Researcher: What surface does this antibody Fv cover on its target, NADH dehydrogenase subunit E from Rhodobacterales?

Target: MKKIAFACAALGMTAACVMPPKDVTQQDLEQFDAAVASIGCDLVGESDYLPVELQTGLTREKLLEVASYKVSTDEAVSLENGGVRLVTGVCTPKEV

Starting design: VH: DVQLQESGPSLVKPSQTLSLTCSVTGDSIAYHFWSWIRKFPGNRLEYMGYVANSKSSAYNPSLKSRISITRDTSKNQYYLDLNSVTTEDTATYYCANLIKNYWGQGTLVTVSA VL: DIVLTQSPATLSVTPGNSVSLSCRASQSISNNLHWYQQKSHESPRLLIKYTSQSISGIPSRFSGSGSGTDFTLSINSVETEDFGMYFCQQPTLFLFTFGGGTKLEIK

This is the structural model for those sequences.
């Protein structure tokens, strides 16, 4: 079991617990956030994924698993044309 | 082991809504992208879309006006609703998680008057 | 956005011969291309991931190559159980897409 904290309390008593992907470390999550923020918070196309992979050293497979986890925990949102947008940290929307 | 199982009607009349359920055991649907794919009689596969949570879904543009994919994490199920079906929607429907390589067995849905 | 074009649409082969199936992407997808097999009345089966990575339980006669926009699935010494549909699929952008498929049939 990774030392990644569970998000159970944030989802309330009746919601299913959200578990991080297997083999994803806290460092992987932090590197993902920093890399995506550095390119403008959106992962939409190949031109976005390549710099993130280069910065983090993550394989495409692990990067996709992290992105799906971030969406499931509401740290990122799906975009209509595909892709995801990080919405935490420096990527936090300025207005509600 | 992880299992995905489709359930729902095998026959739907034109103009009705096709509604299917995917029941997942052995893993939680609370994370990852959970998809619907269909195979037409001509053996062509079409990726229909996914749900990740109640606010995050995306759909094939060709279906965007008629499709909804939703989930219920308390039941560990996710759903397909396809509105205003025609005979062109006759296909075998699969639930799947393409990142984890999970596939259901598929369910044939025929749209016929 | 990303269109995958497979050729040929149908490939007739005598068992024991080798074949190559083509998939072309409308824009570069690096090595992000998977190959699936689908036999009648079965779910799609993942054969090759990320262009050339093997999958446990898949016969070694299946191999993949390519990069960027041009990808190939090779089947060395086709066996009778290999006949069916073959699809390429890309995992980029989370709106995954499939190619139109190649039907491999007995000659």
């Amino acid at each position: 079991m990774k030392k990644i904290a569970f998000a159970c309390a944030a989802l309330g008593m009746t919601a299913a617990c959200v578990m991080p992907p297997k083999d994803v470390t806290q460092q992987d999550l932090e590197q993902f956030d920093a890399a995506v923020a550095s390119i403008g918070c959106d992962l939409v196309g190949e031109s976005d994924y390549l710099p993130v992979e280069l910065q983090t050293g993550l394989t495409r497979e692990k990067l996709l698993e992290v992105a799906s986890y971030k969406v499931s925990t509401d740290e990122a949102v799906s975009l209509e044309n595909g892709g995801v947008r990080l919405v935490t940290g420096v990527c936090t929307p300025k207005e509600v | 082991d992880v299992q995905l199982q489709e359930s729902g009607p095998s026959l739907v009349k034109p103009s009705q809504t096709l509604s299917l359920t995917c029941s997942v055991t052995g893993d939680s649907i609370a994370y990852h992208f959970w998809s619907w794919i269909r195979k037409f009689p001509g053996n062509r596969l079409e990726y229909m879309g996914y749900v990740a949570n109640s606010k995050s879904s995306a759909y094939n543009p060709s279906l965007k006006s008629r499709i909804s994919i939703t989930r219920d994490t308390s039941k560990n199920q996710y759903y397909l609703d396809l509105n205003s079906v025609t005979t062109e929607d006759t296909a075998t429907y699969y639930c799947a998680n393409l990142i984890k390589n999970y596939w259901g067995q598929g369910t044939l849905v025929t749209v016929s008057a | 956005d990303i269109v995958l074009t497979q050729s040929p649409a149908t490939l007739s082969v005598t068992p024991g011969n080798s074949v190559s199936l083509s998939c072309r992407a409308s824009q570069s997808i690096s090595n992000n291309l998977h190959w699936y097999q689908q036999k009648s009345h079965e779910s799609p089966r993942l054969l090759i991931k990320y262009t050339s990575q093997s999958i446990s339980g898949i016969p070694s006669r299946f191999s993949g190559s390519g990069s960027g926009t041009d990808f190939t699935l090779s089947i060395n010494s086709v066996e009778t159980e290999d006949f069916g549909m073959y699809f390429c699929q890309q995992p980029t952008l989370f709106l995954f897409t499939f190619g139109g498929g190649t039907k491999l049939e007995i000659k």

Modeller: It covers a helical face and the neighboring strands and loops, where hydrophobic side chains lie among polar and charged ones. Every structure and binding effect here is inferred by computation, not measured. HC and LC mark the antibody's heavy and light chains, each numbered sequentially rather than by an antibody scheme; residues without those labels are the target's. Each mutant is compared with the current lead, initially the starting design.

Researcher: What happens with A to S at HC position 52 and L to P at LC position 95?

Modeller: Computed binding goes down sharply. HC A52 in CDR-H2 originally rests against V71, and LC L95 in CDR-L3 against G82. The mutant has no reliable pose, so added polarity and proline's backbone constraint are only possible explanations.

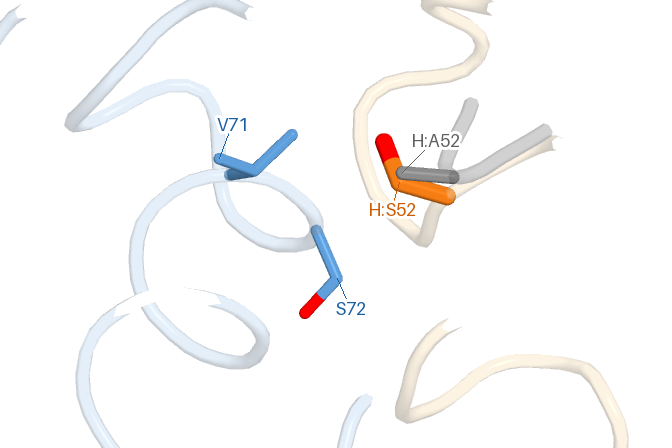
A to S at HC position 52, overlaid on the earlier pose, with the old side chain gray, the new one orange and target V71 and S72 blue. These views use one predicted model apiece and draw its polar contacts as dashes; the text goes by what most predictions agree on, which may be fewer bonds.

Researcher: And F to P at HC position 33 with N to R at HC position 53?

Modeller: This is a far poorer predicted binder. In the current lead, HC F33 in CDR-H1 covers S68 and V71, while HC N53 in CDR-H2 hydrogen-bonds to D74 and the V71 backbone. Either loss could matter, but the mutant's placement is uncertain.

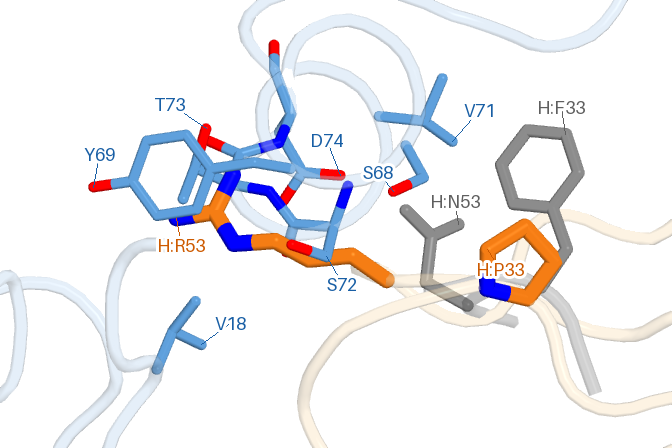
F to P at HC position 33 and N to R at HC position 53, overlaid on the earlier pose near S68, V71 and D74.

Researcher: Within CDR-L3, what about P to Y at LC position 91 and L to N at LC position 93?

Modeller: The modelled interface improves, and this becomes the current lead. LC Y91 packs against L64, which proline only grazes. LC N93 gives up leucine's packing on V44 and G45 and its backbone bond to G83, instead hydrogen-bonding to the V44 backbone and touching G82. The backbones of HC H32 and LC F94 gain bonds to S72 and G82 respectively, while LC T92 leaves Y49. An amide plausibly suits exposed loop backbone, though neither substitution can be credited alone.

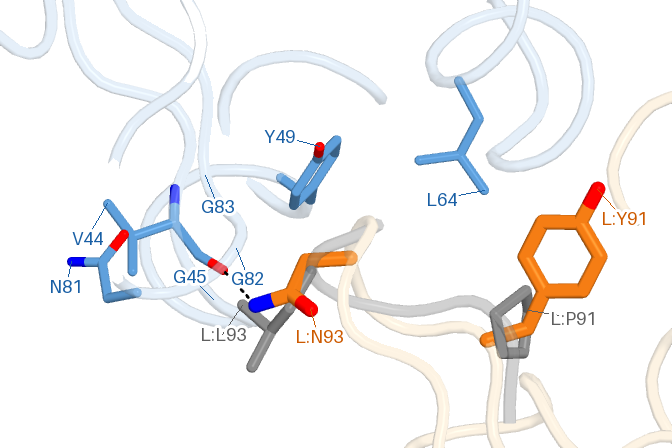
P to Y at LC position 91 and L to N at LC position 93, with V44, L64 and G82.

Researcher: How about Y to M at HC position 50 with L to K at LC position 95?

Modeller: The pair is predicted to destabilize the complex severely. It removes the CDR-H2 tyrosine that packs against and hydrogen-bonds to S78, and puts a charge where LC L95 meets N81 and G82. No dependable pose emerges to show what replaces those contacts.

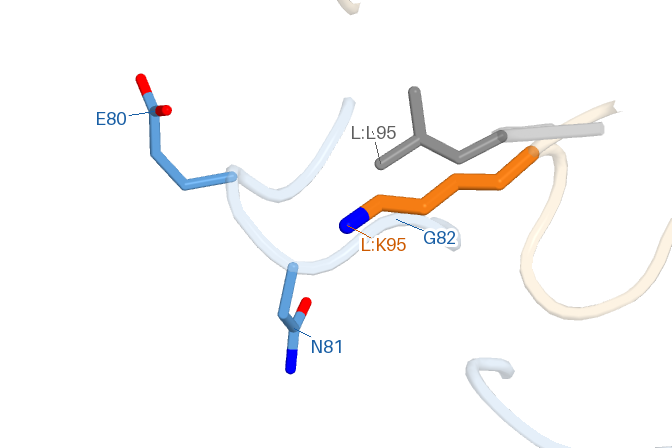
L to K at LC position 95, beside E80, N81 and G82.

Researcher: What of S to Y at HC position 56 and L to I at LC position 95?

Modeller: Computed binding drops steeply. In CDR-H2, HC Y56 lies against V77 and S78 but lacks serine's hydrogen bond to the S78 backbone. LC I95 keeps G82 and loses N81. The extra packing may not repay the missing bond, although isoleucine's branching could also be responsible.

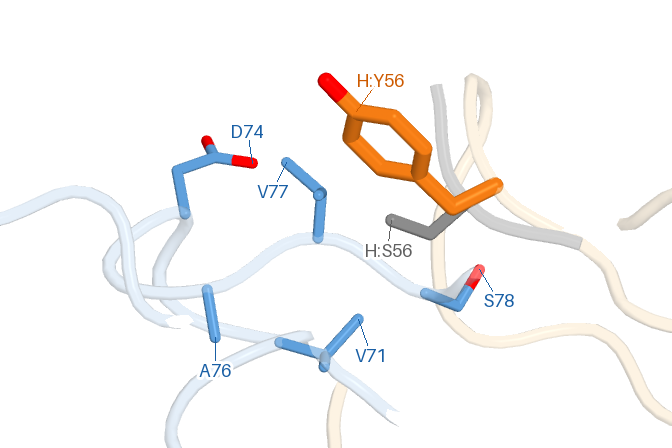
S to Y at HC position 56, beside V77 and S78.

Researcher: What does F to R at HC position 33 do alone?

Modeller: It makes a much poorer predicted binder, with no trustworthy pose. A flexible, charged side chain probably cannot replace the flat ring lying over S68 and hydrophobic V71.

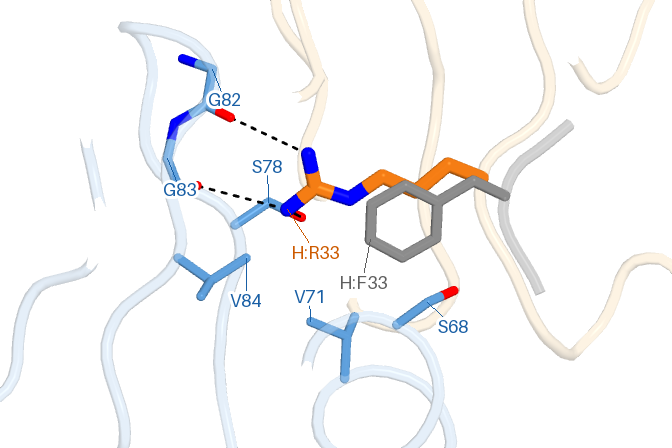
F to R at HC position 33, with S68, V71 and S78.

Researcher: And F to I at LC position 94 with L to S at LC position 95?

Modeller: The modelled interface deteriorates badly. In the current lead, LC F94 nestles among L64, A67 and V84, with LC L95 against N81 and G82. Smaller side chains may underfill this region, but the mutant cannot be placed with confidence.

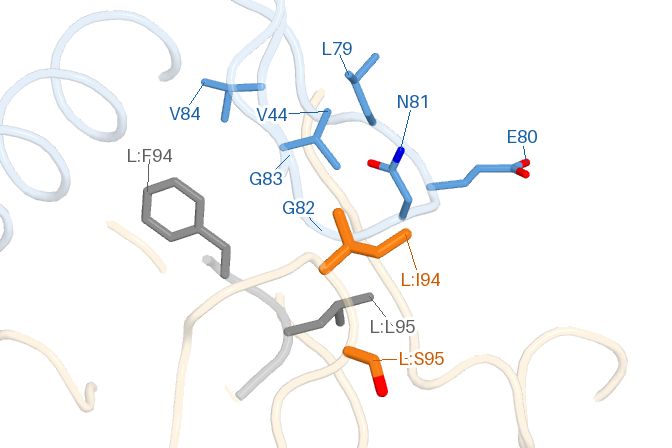
F to I at LC position 94 and L to S at LC position 95, overlaid on the earlier pose near N81, G82 and V84.

Researcher: What about F to H at HC position 33 with I to N at HC position 99?

Modeller: Computed binding falls a long way, and the pose is unresolved. HC I99 in CDR-H3 only brushes E65 and S68, so the more polar ring replacing HC F33 over S68 and V71 is the likelier cause, though the two effects cannot be separated.

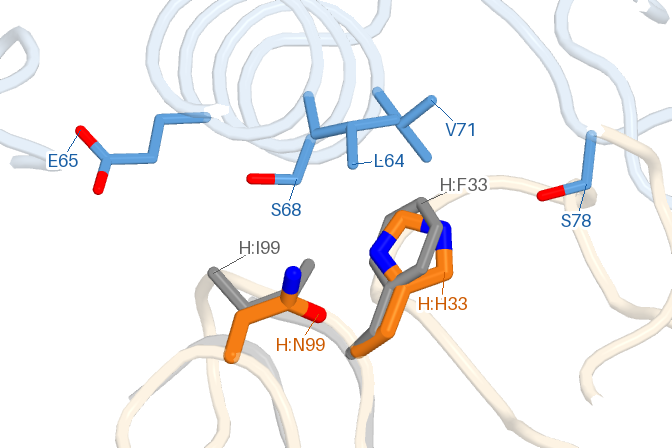
F to H at HC position 33 and I to N at HC position 99, overlaid on the earlier pose near E65, S68 and V71.

Researcher: In CDR-L1, how does N to Q at LC position 32 fare?

Modeller: Computed binding goes down. LC N32 hydrogen-bonds to E46 and leans on R60; glutamine still leans on R60 but bonds to it instead of E46. The shorter amide seems better spaced for this site.

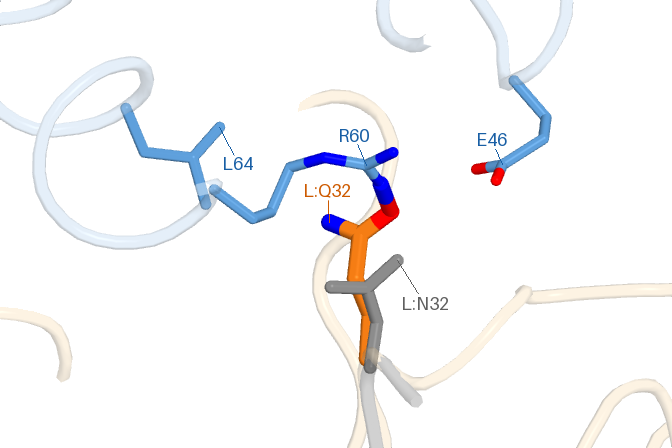
N to Q at LC position 32, with E46 and R60.

Researcher: And Y to K at LC position 91?

Modeller: This is a better predicted binder and becomes the current lead. Lysine only skims L64, where tyrosine packs, but LC T92 gains contact with E46 and LC F94 with S68. Lysine's own contacts do not explain the gain; removing the ring may let its neighbors settle closer.

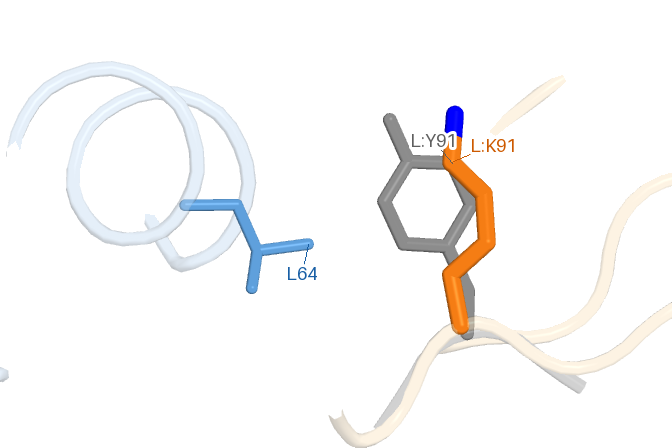
Y to K at LC position 91, beside L64.

Researcher: What follows from F to Y at HC position 33 with I to F at LC position 29?

Modeller: Computed binding is about unchanged, so the current lead stays. HC Y33 keeps S68 and trades V71 for S78, while LC position 29 in CDR-L1 hardly reaches E46 either way. HC Y31 gains contacts with A16 and C17, perhaps offsetting a lost bond between LC S30 and E46.

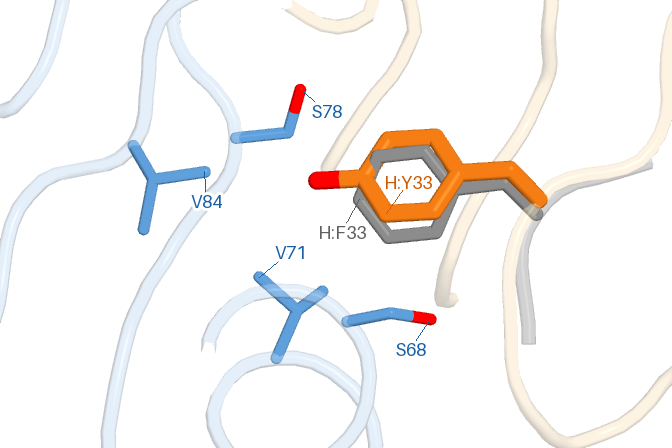
F to Y at HC position 33, with S68, V71 and S78.

Researcher: How about I to Y at HC position 99?

Modeller: The modelled interface deteriorates. Tyrosine presses against L64 and E65, where isoleucine merely grazes E65, but LC S30 loses its bond to E46 and LC T92 leaves G45 and E46. The added bulk may nudge the light chain away.

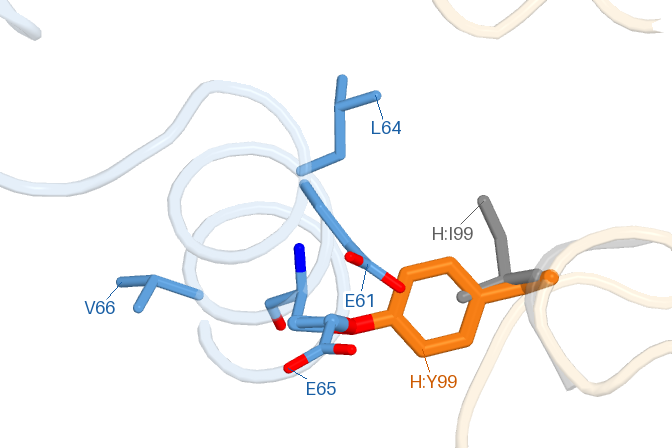
I to Y at HC position 99, beside L64 and E65.

Researcher: And Y to S at HC position 31 with S to N at HC position 56?

Modeller: Together they are predicted to stabilize the complex, and both join the current lead. HC S31 in CDR-H1 keeps V18 but leaves S72. HC N56 retains serine's packing on S78 and the bond to its backbone, and also reaches V71 and V77. That wider reach with the bond intact may explain the gain, though neither substitution appears alone.

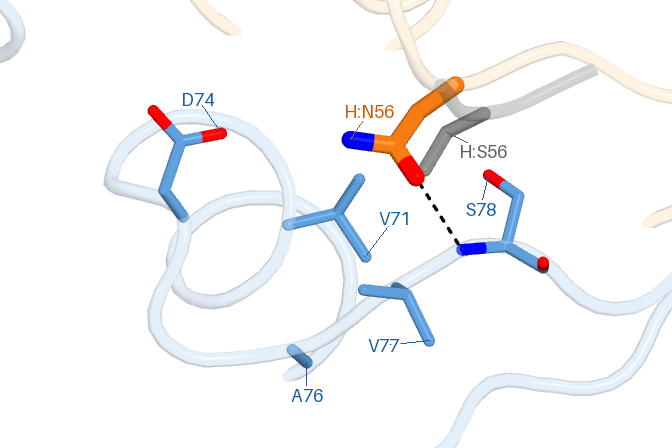
S to N at HC position 56, with V71, V77 and S78.

Researcher: What of N to Y at HC position 53 and Y to D at LC position 50?

Modeller: The result is a far poorer predicted binder. HC Y53 rests on V71 and S72 without asparagine's bonds to V71 and D74. In CDR-L2, LC Y50 covers R60 and E61 and bonds to the E61 backbone; aspartate instead puts a negative charge beside E61, probably repelling it. Both changes could contribute.

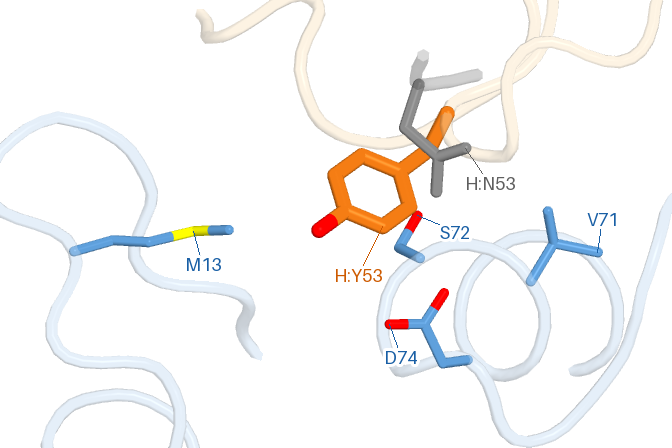
N to Y at HC position 53, with V71, S72 and D74.

Researcher: What happens with S to T at HC position 57 and K to V at LC position 91?

Modeller: Computed binding stays roughly level, and neither is kept. HC position 57 in CDR-H2 scarcely meets S78 in either form. Valine only grazes L64, against which lysine packs in the current lead. LC L95 gains N81 and HC N53 loses both hydrogen bonds, so those bonds may not be indispensable.

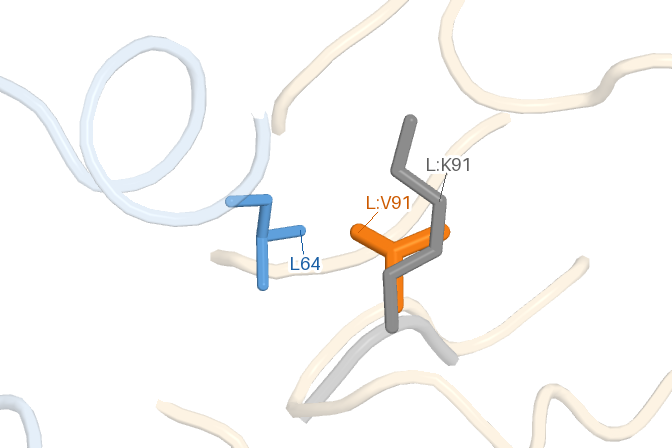
K to V at LC position 91, beside L64.

Researcher: And T to G at LC position 92 with N to R at LC position 93?

Modeller: They are predicted to destabilize the complex greatly. LC T92 rests on E46, while LC N93 touches G82 and bonds to the V44 and N81 backbones. Neither replacement holds a lasting contact. The pose shifts, and framework residue HC K64 loses its salt bridge to E80, suggesting that this stretch of CDR-L3 helps position both chains.

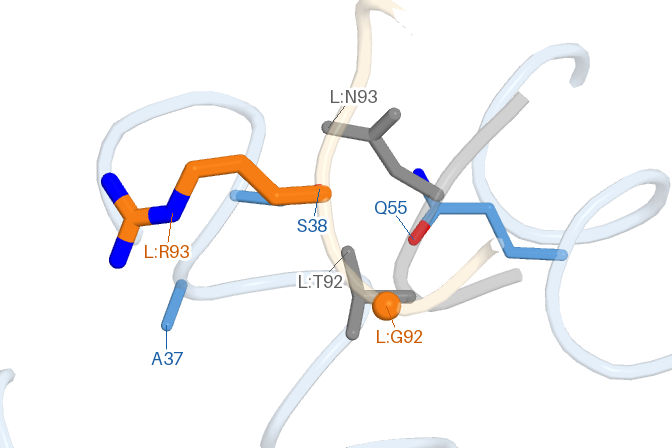
T to G at LC position 92 and N to R at LC position 93, with the old binder overlaid on the new pose near A37, S38 and Q55.

Researcher: What does F to L at LC position 94 do?

Modeller: Computed binding goes down. Leucine keeps L64 and the backbone bond to G82 but misses A67 and V84. The larger ring apparently fills this hydrophobic patch better.

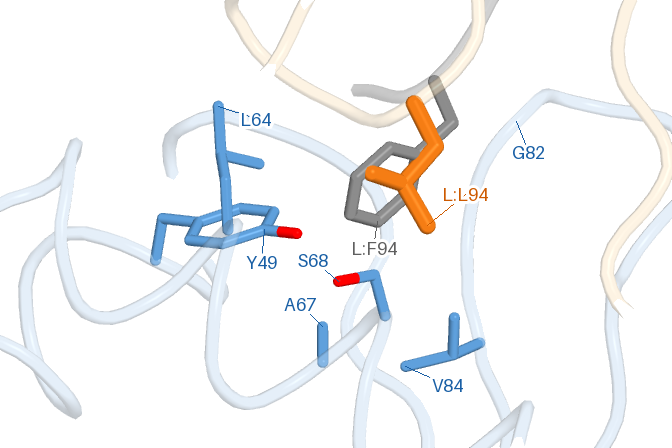
F to L at LC position 94, with L64, A67 and V84.

Researcher: And A to T at HC position 30?

Modeller: The modelled interface is about as good as before, so alanine stays. This CDR-H1 position exchanges packing on A16 for a hydrogen bond to the C17 backbone, seemingly an even trade.

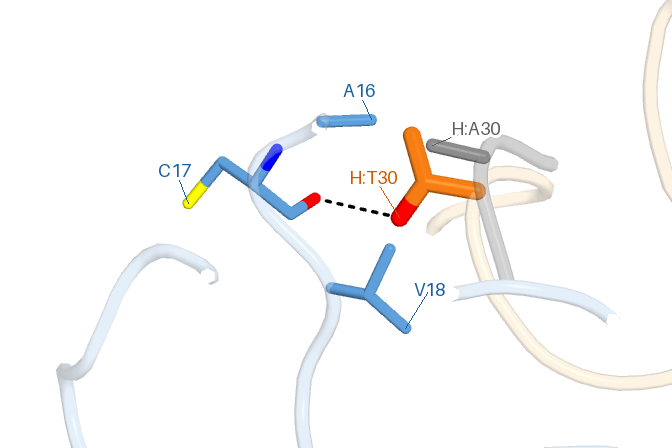
A to T at HC position 30, with A16 and C17.

Researcher: Which design is best overall?

Modeller: The current lead, a far better predicted binder than the starting design, with a confidently modelled interface. It carries HC S31, HC N56, LC K91 and LC N93.

Final design: VH: DVQLQESGPSLVKPSQTLSLTCSVTGDSIASHFWSWIRKFPGNRLEYMGYVANSKNSAYNPSLKSRISITRDTSKNQYYLDLNSVTTEDTATYYCANLIKNYWGQGTLVTVSA VL: DIVLTQSPATLSVTPGNSVSLSCRASQSISNNLHWYQQKSHESPRLLIKYTSQSISGIPSRFSGSGSGTDFTLSINSVETEDFGMYFCQQKTNFLFTFGGGTKLEIK

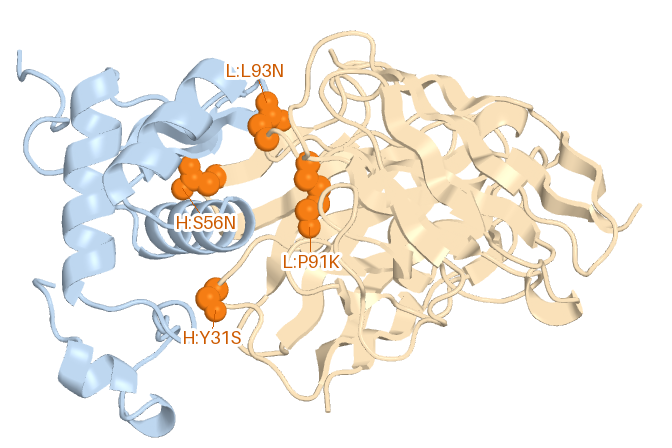
The final complex, with the target pale blue, the binder pale orange and the side chains that differ from the start as orange spheres.

Researcher: What does this target want from a binder?

Modeller: The predictions favor aromatic rings on its hydrophobic patches: HC F33 over S68 and V71, where tyrosine also seems tolerated, and LC F94 among L64, A67 and V84. They favor short amides at the polar edges, with HC N56 bonding to the S78 backbone, LC N93 to the V44 and N81 backbones, and LC N32 to E46 and R60. Less directly, paired substitutions support keeping HC Y50, HC N53, LC Y50 and LC L95. The predictions argue against arginine at HC position 33, a smaller side chain at LC position 94, a longer amide at LC position 32 and probably an acid facing E61. They also disfavor tyrosine at HC position 99, where extra local packing comes with lost contacts elsewhere.